Mutational analysis of a minibinder against a Jannaschia VOC family protein

The target is a VOC family protein from Jannaschia: MLNVHQITPFVTVPDLGEGIAFFEGLGFECTFRGCDPDYAFLRCDGGAIRLLADSSATATAAMAQAIVYVDVADVDQLHVALRPFLNSCADDVANGPRDQPYGQRELIVRAPGGTLIFFGSPIK

The starting minibinder is: HLTPEERREYLEMTMEKMEMAIEMIEELGEEELAERLRKVLEDFRETGDEEELMESLAEVIREYYPGASEPVKQLLRMIYINALVYALAK

Predicted complex (target, then binder):
Amino acid sequence: MLNVHQITPFVTVPDLGEGIAFFEGLGFECTFRGCDPDYAFLRCDGGAIRLLADSSATATAAMAQAIVYVDVADVDQLHVALRPFLNSCADDVANGPRDQPYGQRELIVRAPGGTLIFFGSPIK
Amino acid sequence: HLTPEERREYLEMTMEKMEMAIEMIEELGEEELAERLRKVLEDFRETGDEEELMESLAEVIREYYPGASEPVKQLLRMIYINALVYALAK
């Protein structure tokens, strides 16, 4: 039995300040920001991610293709909570919520640099 | 944001991943499911209609997913998510 405390994905963003602002808009909290390398640590409830800045990051690089799946209690309530921030984003940043054929209802958002964040809950 | 060439290359990779997953579904004994999914991909190759691709995939997957074995469920999710991510790419 592994004694794993947490798994924290790295998400590459083209600009760290932009990436931090985006994820804070999604409800994450930046609790550490460093330099050399330029990265940040962000938390949301029981989860966390790390951001790594790379000015060469593009949708193509992220299309190999980092996906972060966030299991939430109710994606519709999450969407209502995020709506003010999402309305400030470009029209193609957020997609959904939508019922998927595999039994999940999902809101999909594209982070700077192209990583997709899936917020999902079971179809009720 | 993707050039036309980059998007074409992404499509080729996406199609290859989906075709590999369909082959694995067939190897697991789900020959009819595999054939229906192949037909969906063949139709997409002819039309290039991404909306129709997603609708046809959803129809097949919605039908088979509830009763599928766990390995087949994972392959169906992989097929759908790969197509969806391609369709959302800019």

All structures and binding effects described here are inferred by computation, not measured.

1. Y10L, R77Q, I81M and V85A — predicted call: better. Whereas binder I81 reaches only target Y102, the longer, flexible methionine also meets I67, Y69 and F118, plausibly filling a hydrophobic patch. Binder L10 moves from target M63 to A64 and Q65, Q77 retains Y102, and the small A85 loses most of valine's contact. Binder K17 gains a hydrogen bond to target Q65. The mutations share the credit, and this variant becomes the current lead.

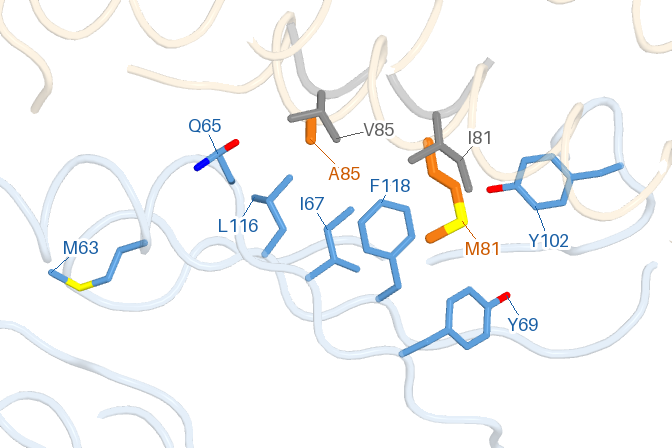
Binder mutations I81M and V85A near target Q65, I67, Y69, Y102, L116 and F118, with old side chains gray, new ones orange and target residues blue. Each close-up shows one of several predicted models, with close polar atoms joined by dashes; the text follows the consensus of the predictions, so the two can differ.

2. Once M13F, I61F, R62N and Y65E are introduced, the predicted interaction weakens greatly. Binder F13 trades target Q65 for T60, M63 and A64, F61 adds Y102 to its P101 contact, and N62 remains marginal. Glutamate at binder position 65 abandons target Y102, and the pose shifts. Losing that aromatic pairing may contribute. The lead stands.

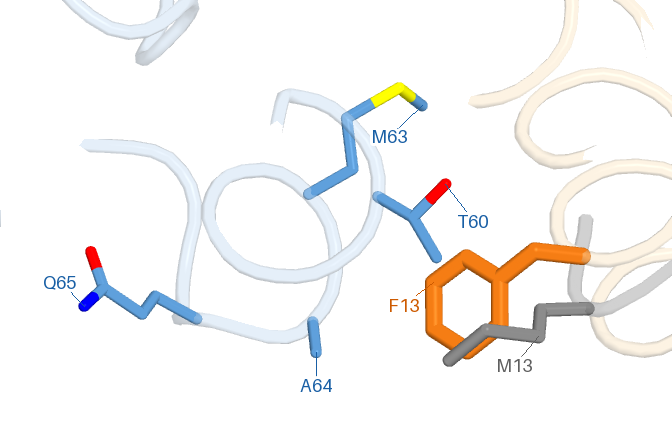
Binder mutation M13F with target T60, M63, A64 and Q65.

3. Next to the current lead, the E6Q, A58G variant is predicted to bind about equally well. Binder position 6 only grazes the target with either side chain, while removing the methyl group at binder position 58 loosens contact with target P101. Nearby binder residues exchange partners along the target helix, with no evident net benefit. Neither mutation is kept.

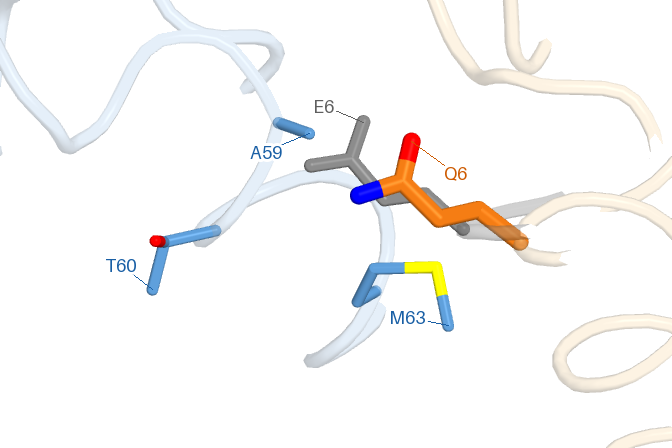
Binder mutation E6Q with target A59, T60 and M63.

4. A58L, Y80F, L88V and K90D — predicted call: far worse. No reliable pose emerges, so the new contacts are unknown. In the lead, binder A58 and Y80 rest on target P101, L88 on N95, I108 and L116, and K90 on R110. Shortening L88 or placing an acid near target D92 could be costly, but neither is tested alone. All four are discarded.

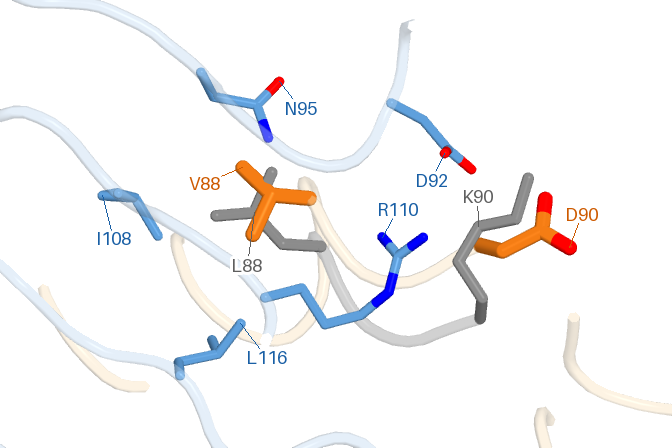
Binder mutations L88V and K90D with target D92, N95, I108, R110 and L116.

5. Once E6Y, E23S, N82T and K90R are introduced, the predicted interaction strengthens. Binder Y6 lies against target A59, T82 gains a hydrogen bond to Q65 involving the backbone, and S23 stays off the interface. Binder R90 keeps lysine's contact with target R110 and adds a salt bridge to D92, which may offset the proximity of two positive charges. The four mutations pass together into the new lead.

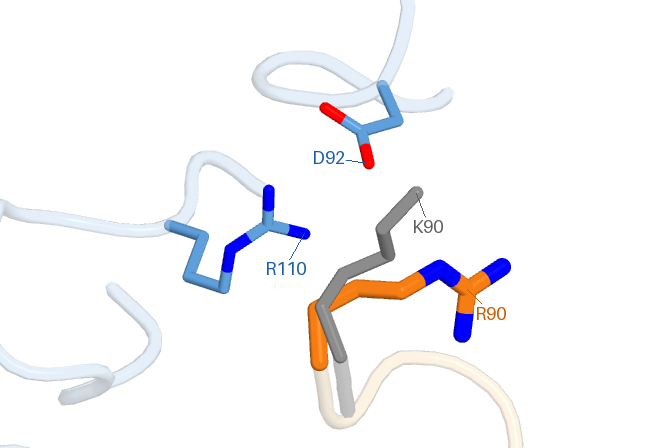
Binder mutation K90R with target D92 and R110.

6. Next to the current lead, the L2N, L10I variant is predicted to bind worse. The polar N2 gives up leucine's contact with target A62. Binder I10 touches target A61 and A64 instead of A62, M63 and Q65, suggesting that side-chain shape matters here as well as hydrophobicity. Both leucines are retained.

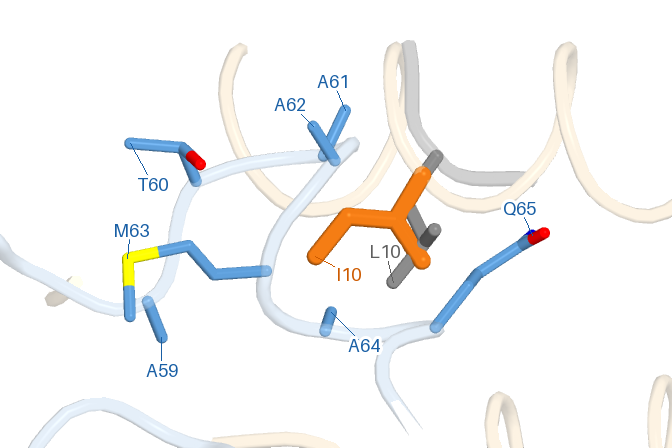
Binder mutation L10I with the target segment from A59 to Q65.

7. K17A and Q77V — predicted call: worse. Alanine cannot supply the hydrogen bond from binder K17 to target Q65, whereas V77 still meets Y102. Binder L2, Y6 and E9 also lose their contacts with the target helix, so the lysine may help position this region. The lead is unchanged.

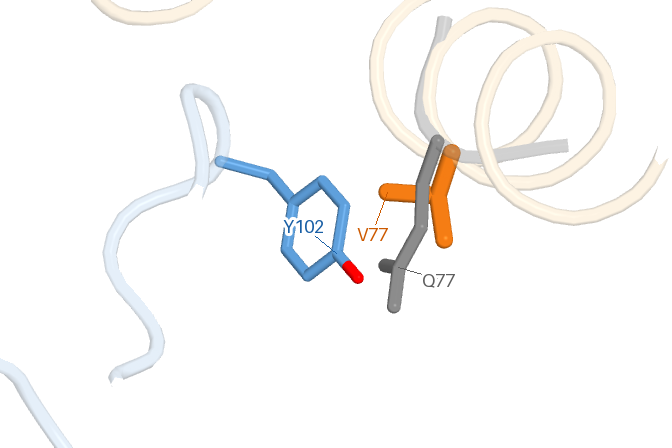
Binder mutation Q77V with target Y102.

8. Once L2P, L10I, Y80F and R90M are introduced, the predicted interaction weakens. Binder P2 leaves the target, and I10 keeps only A62. F80 preserves the ring contacts with target P101 and Y102 but lacks the hydroxyl for a hydrogen bond to Q100. The neutral M90 loses both target D92 and R110. Any of these losses could contribute, and the variant is set aside.

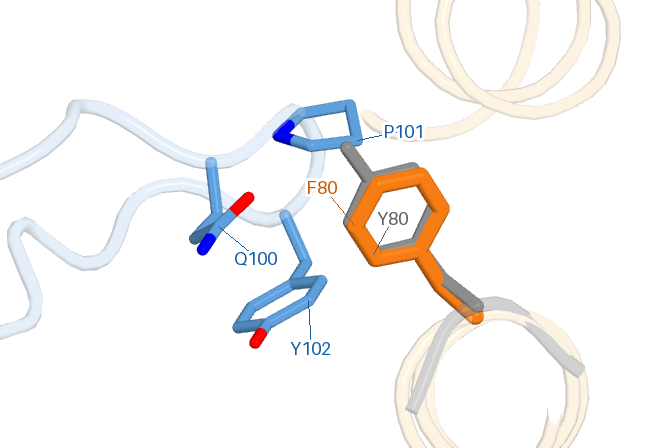
Binder mutation Y80F with target Q100, P101 and Y102.

9. Next to the current lead, the E9F, R62S, Y65D, Q77F variant is predicted to bind far worse. Its placement is too uncertain to assign contacts. In the lead, binder E9 touches target M63, R62 skims P101, and Y65 and Q77 both meet Y102. An acid again replaces binder Y65, a possible shared cause with variant 2. Nothing is carried forward.

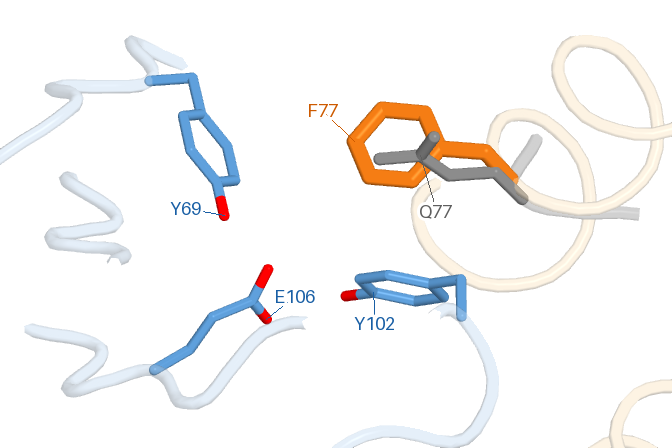
Binder mutation Q77F with target Y69, Y102 and E106.

10. M78E and I79T — predicted call: better. Neither position in the binder's fourth helix contacts the target steadily, before or after, so contacts do not explain the gain. More polar side chains might suit the helix's surroundings, although this is conjecture. The variant becomes the current lead.

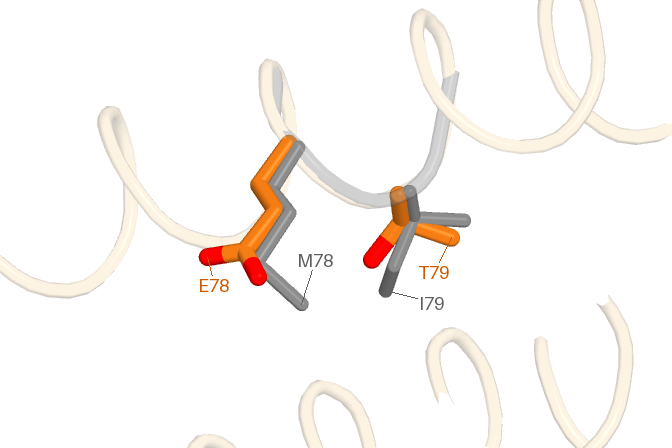
Binder mutations M78E and I79T, with no target residue close enough to be drawn.

11. Once M13F, K17R, Y80E and M81R are introduced, the predicted interaction weakens sharply. Binder F13 broadens its contact around target M63, R17 preserves the hydrogen bond to Q65, and E80 still touches P101 and Y102. Binder R81 loses target I67 but gains a hydrogen bond to Y102 and a salt bridge to E106. Placing two charges against largely nonpolar surfaces may cost more than these bonds return. The lead remains.

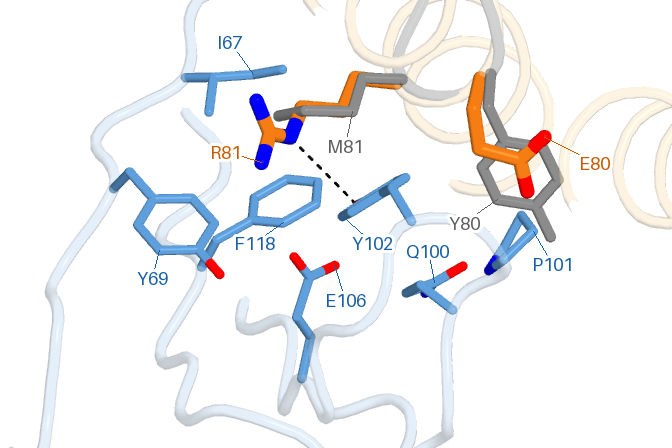
Binder mutations M81R and Y80E with target I67, Y69, Q100, P101, Y102, E106 and F118.

12. Next to the current lead, the L10M, T14F, Y65I, T79I variant is predicted to bind worse. Binder M10 retains target A62 but loses M63 and Q65, and F14 cannot reproduce threonine's hydrogen bond to Q65. Binder I65 still meets target Y102, while the restored I79 makes no steady contact. A poorer fit around target Q65 is a plausible cause, and none is adopted.

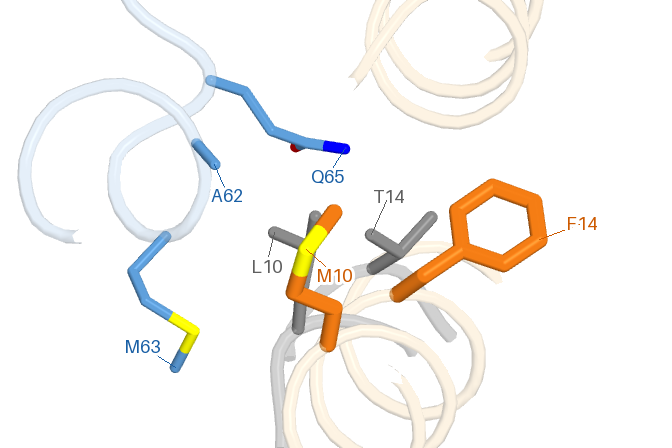
Binder mutations L10M and T14F with target A62, M63 and Q65.

13. L10Q and L88Y — predicted call: worse. Binder Y88 retains target I108 and L116 and adds hydrogen bonds to N95, R98 and R110, the last involving the backbone. However, the polar Q10 only brushes target A62 and M63, and binder T82 loses its bond to Q65. These losses may mask a useful tyrosine, but its separate effect is unknown. The lead keeps both leucines.

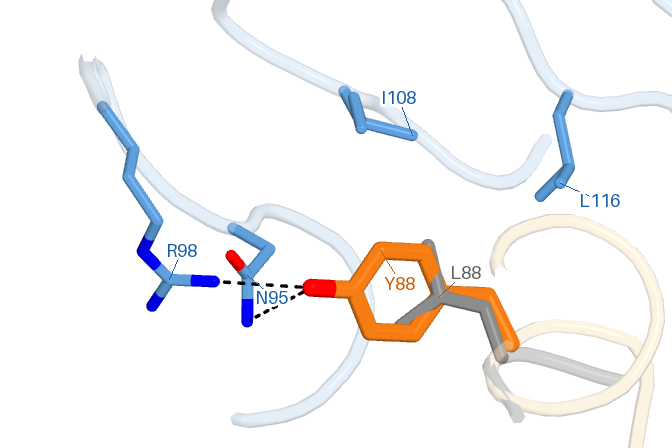
Binder mutation L88Y with target N95, R98, I108 and L116.

14. Once E9K, L10V, T82R and R90M are introduced, the predicted interaction weakens markedly. Binder K9 leaves target M63, the shorter V10 no longer reaches Q65, and M90 again forfeits D92 and R110. Binder R82 adds a hydrogen bond to target Q65, but K17 loses its own, perhaps through competition for the same amide. The variant is dropped.

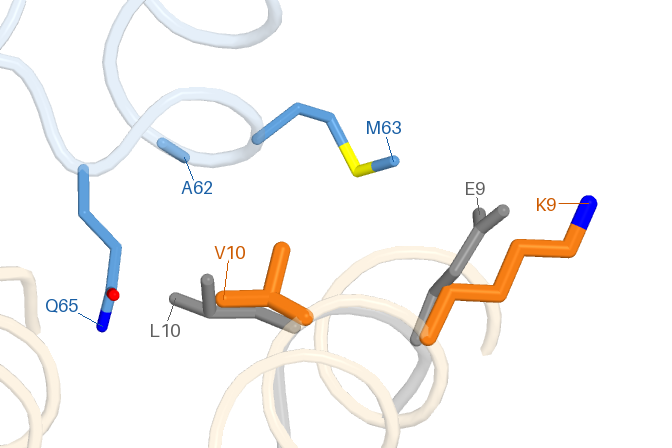
Binder mutations L10V and E9K with target A62, M63 and Q65.

15. Next to the current lead, the L2Y, E9M, K17Y, Y86N variant is predicted to bind far worse. Binder Y2 moves from target T58 and A62 to A59, M9 makes only glancing contact, Y17 loses the bond to Q65, and position 86 stays peripheral. Binder L10 also loses target A62 and M63, suggesting a disturbed fit of the first helix. The lead is retained.

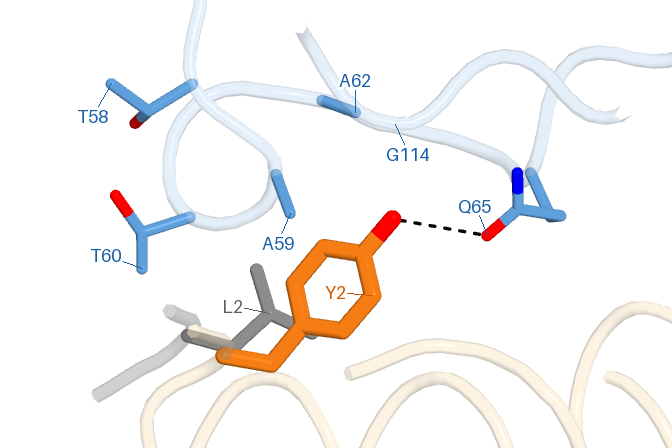
Binder mutation L2Y with target T58, A59, T60, A62, Q65 and G114.

16. L2N, Q77D, Y80T and T82S — predicted call: far worse. No dependable pose is obtained. The mutations replace binder residues that meet the target helix (L2), Y102 (Q77 and Y80) and Q65 (T82). Removing the Y80 ring while adding a neighbouring acid could undermine packing on target Y102, but the cause is unresolved. None is kept.

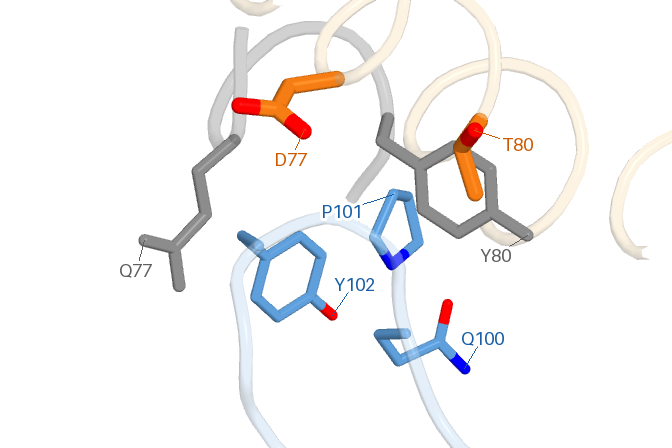
Binder mutations Y80T and Q77D with target Q100, P101 and Y102.

The best design is variant 10, which accumulates the mutations of variants 1, 5 and 10. It has a confidently modelled interface and is predicted to bind far better than the starting design.

Its sequence is: HLTPEYRRELLEMTMEKMEMAISMIEELGEEELAERLRKVLEDFRETGDEEELMESLAEVIREYYPGASEPVKQLLQETYMTALAYALAR

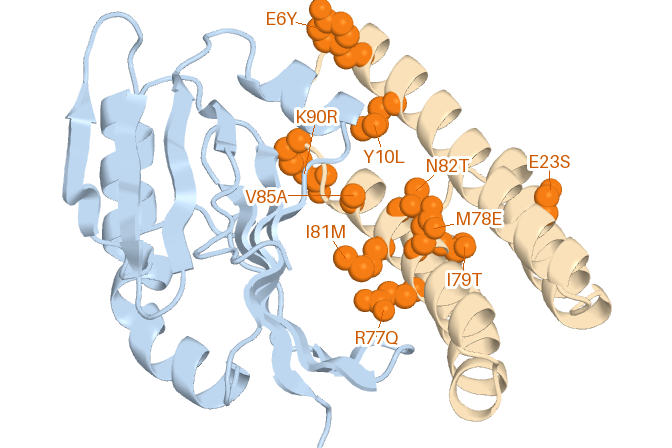
The final complex, with the target pale blue, the binder pale orange and side chains that differ from the start as orange spheres.

The predictions favor a largely nonpolar interface with selected polar partners, although grouped mutations leave individual preferences tentative. On the target's strands, they favor flexible, hydrophobic binder M81 against I67, Y69 and F118, with L84 and L88 covering I108 and, between them, L116 and F118. Target P101 and Y102 are served by binder tyrosines 65 and 80, supported by A58, I61 and neutral Q77. Along the target helix, the predictions favor binder L2 and especially L10, every replacement of which accompanies weaker predicted binding, with Y6, E9 and M13 alongside. Target Q65 takes hydrogen bonds from binder T14, K17 and T82, and target D92 pairs with R90. Away from the interface, the polar pair E78 and T79 is preferred.

The predictions argue against acids at binder positions 65 and 80, charge at 81, loss of the positive residue at 90, and loss of hydrogen bonds to target Q65. Additional polar contacts do not improve predicted binding in the variants that also sacrifice hydrophobic packing.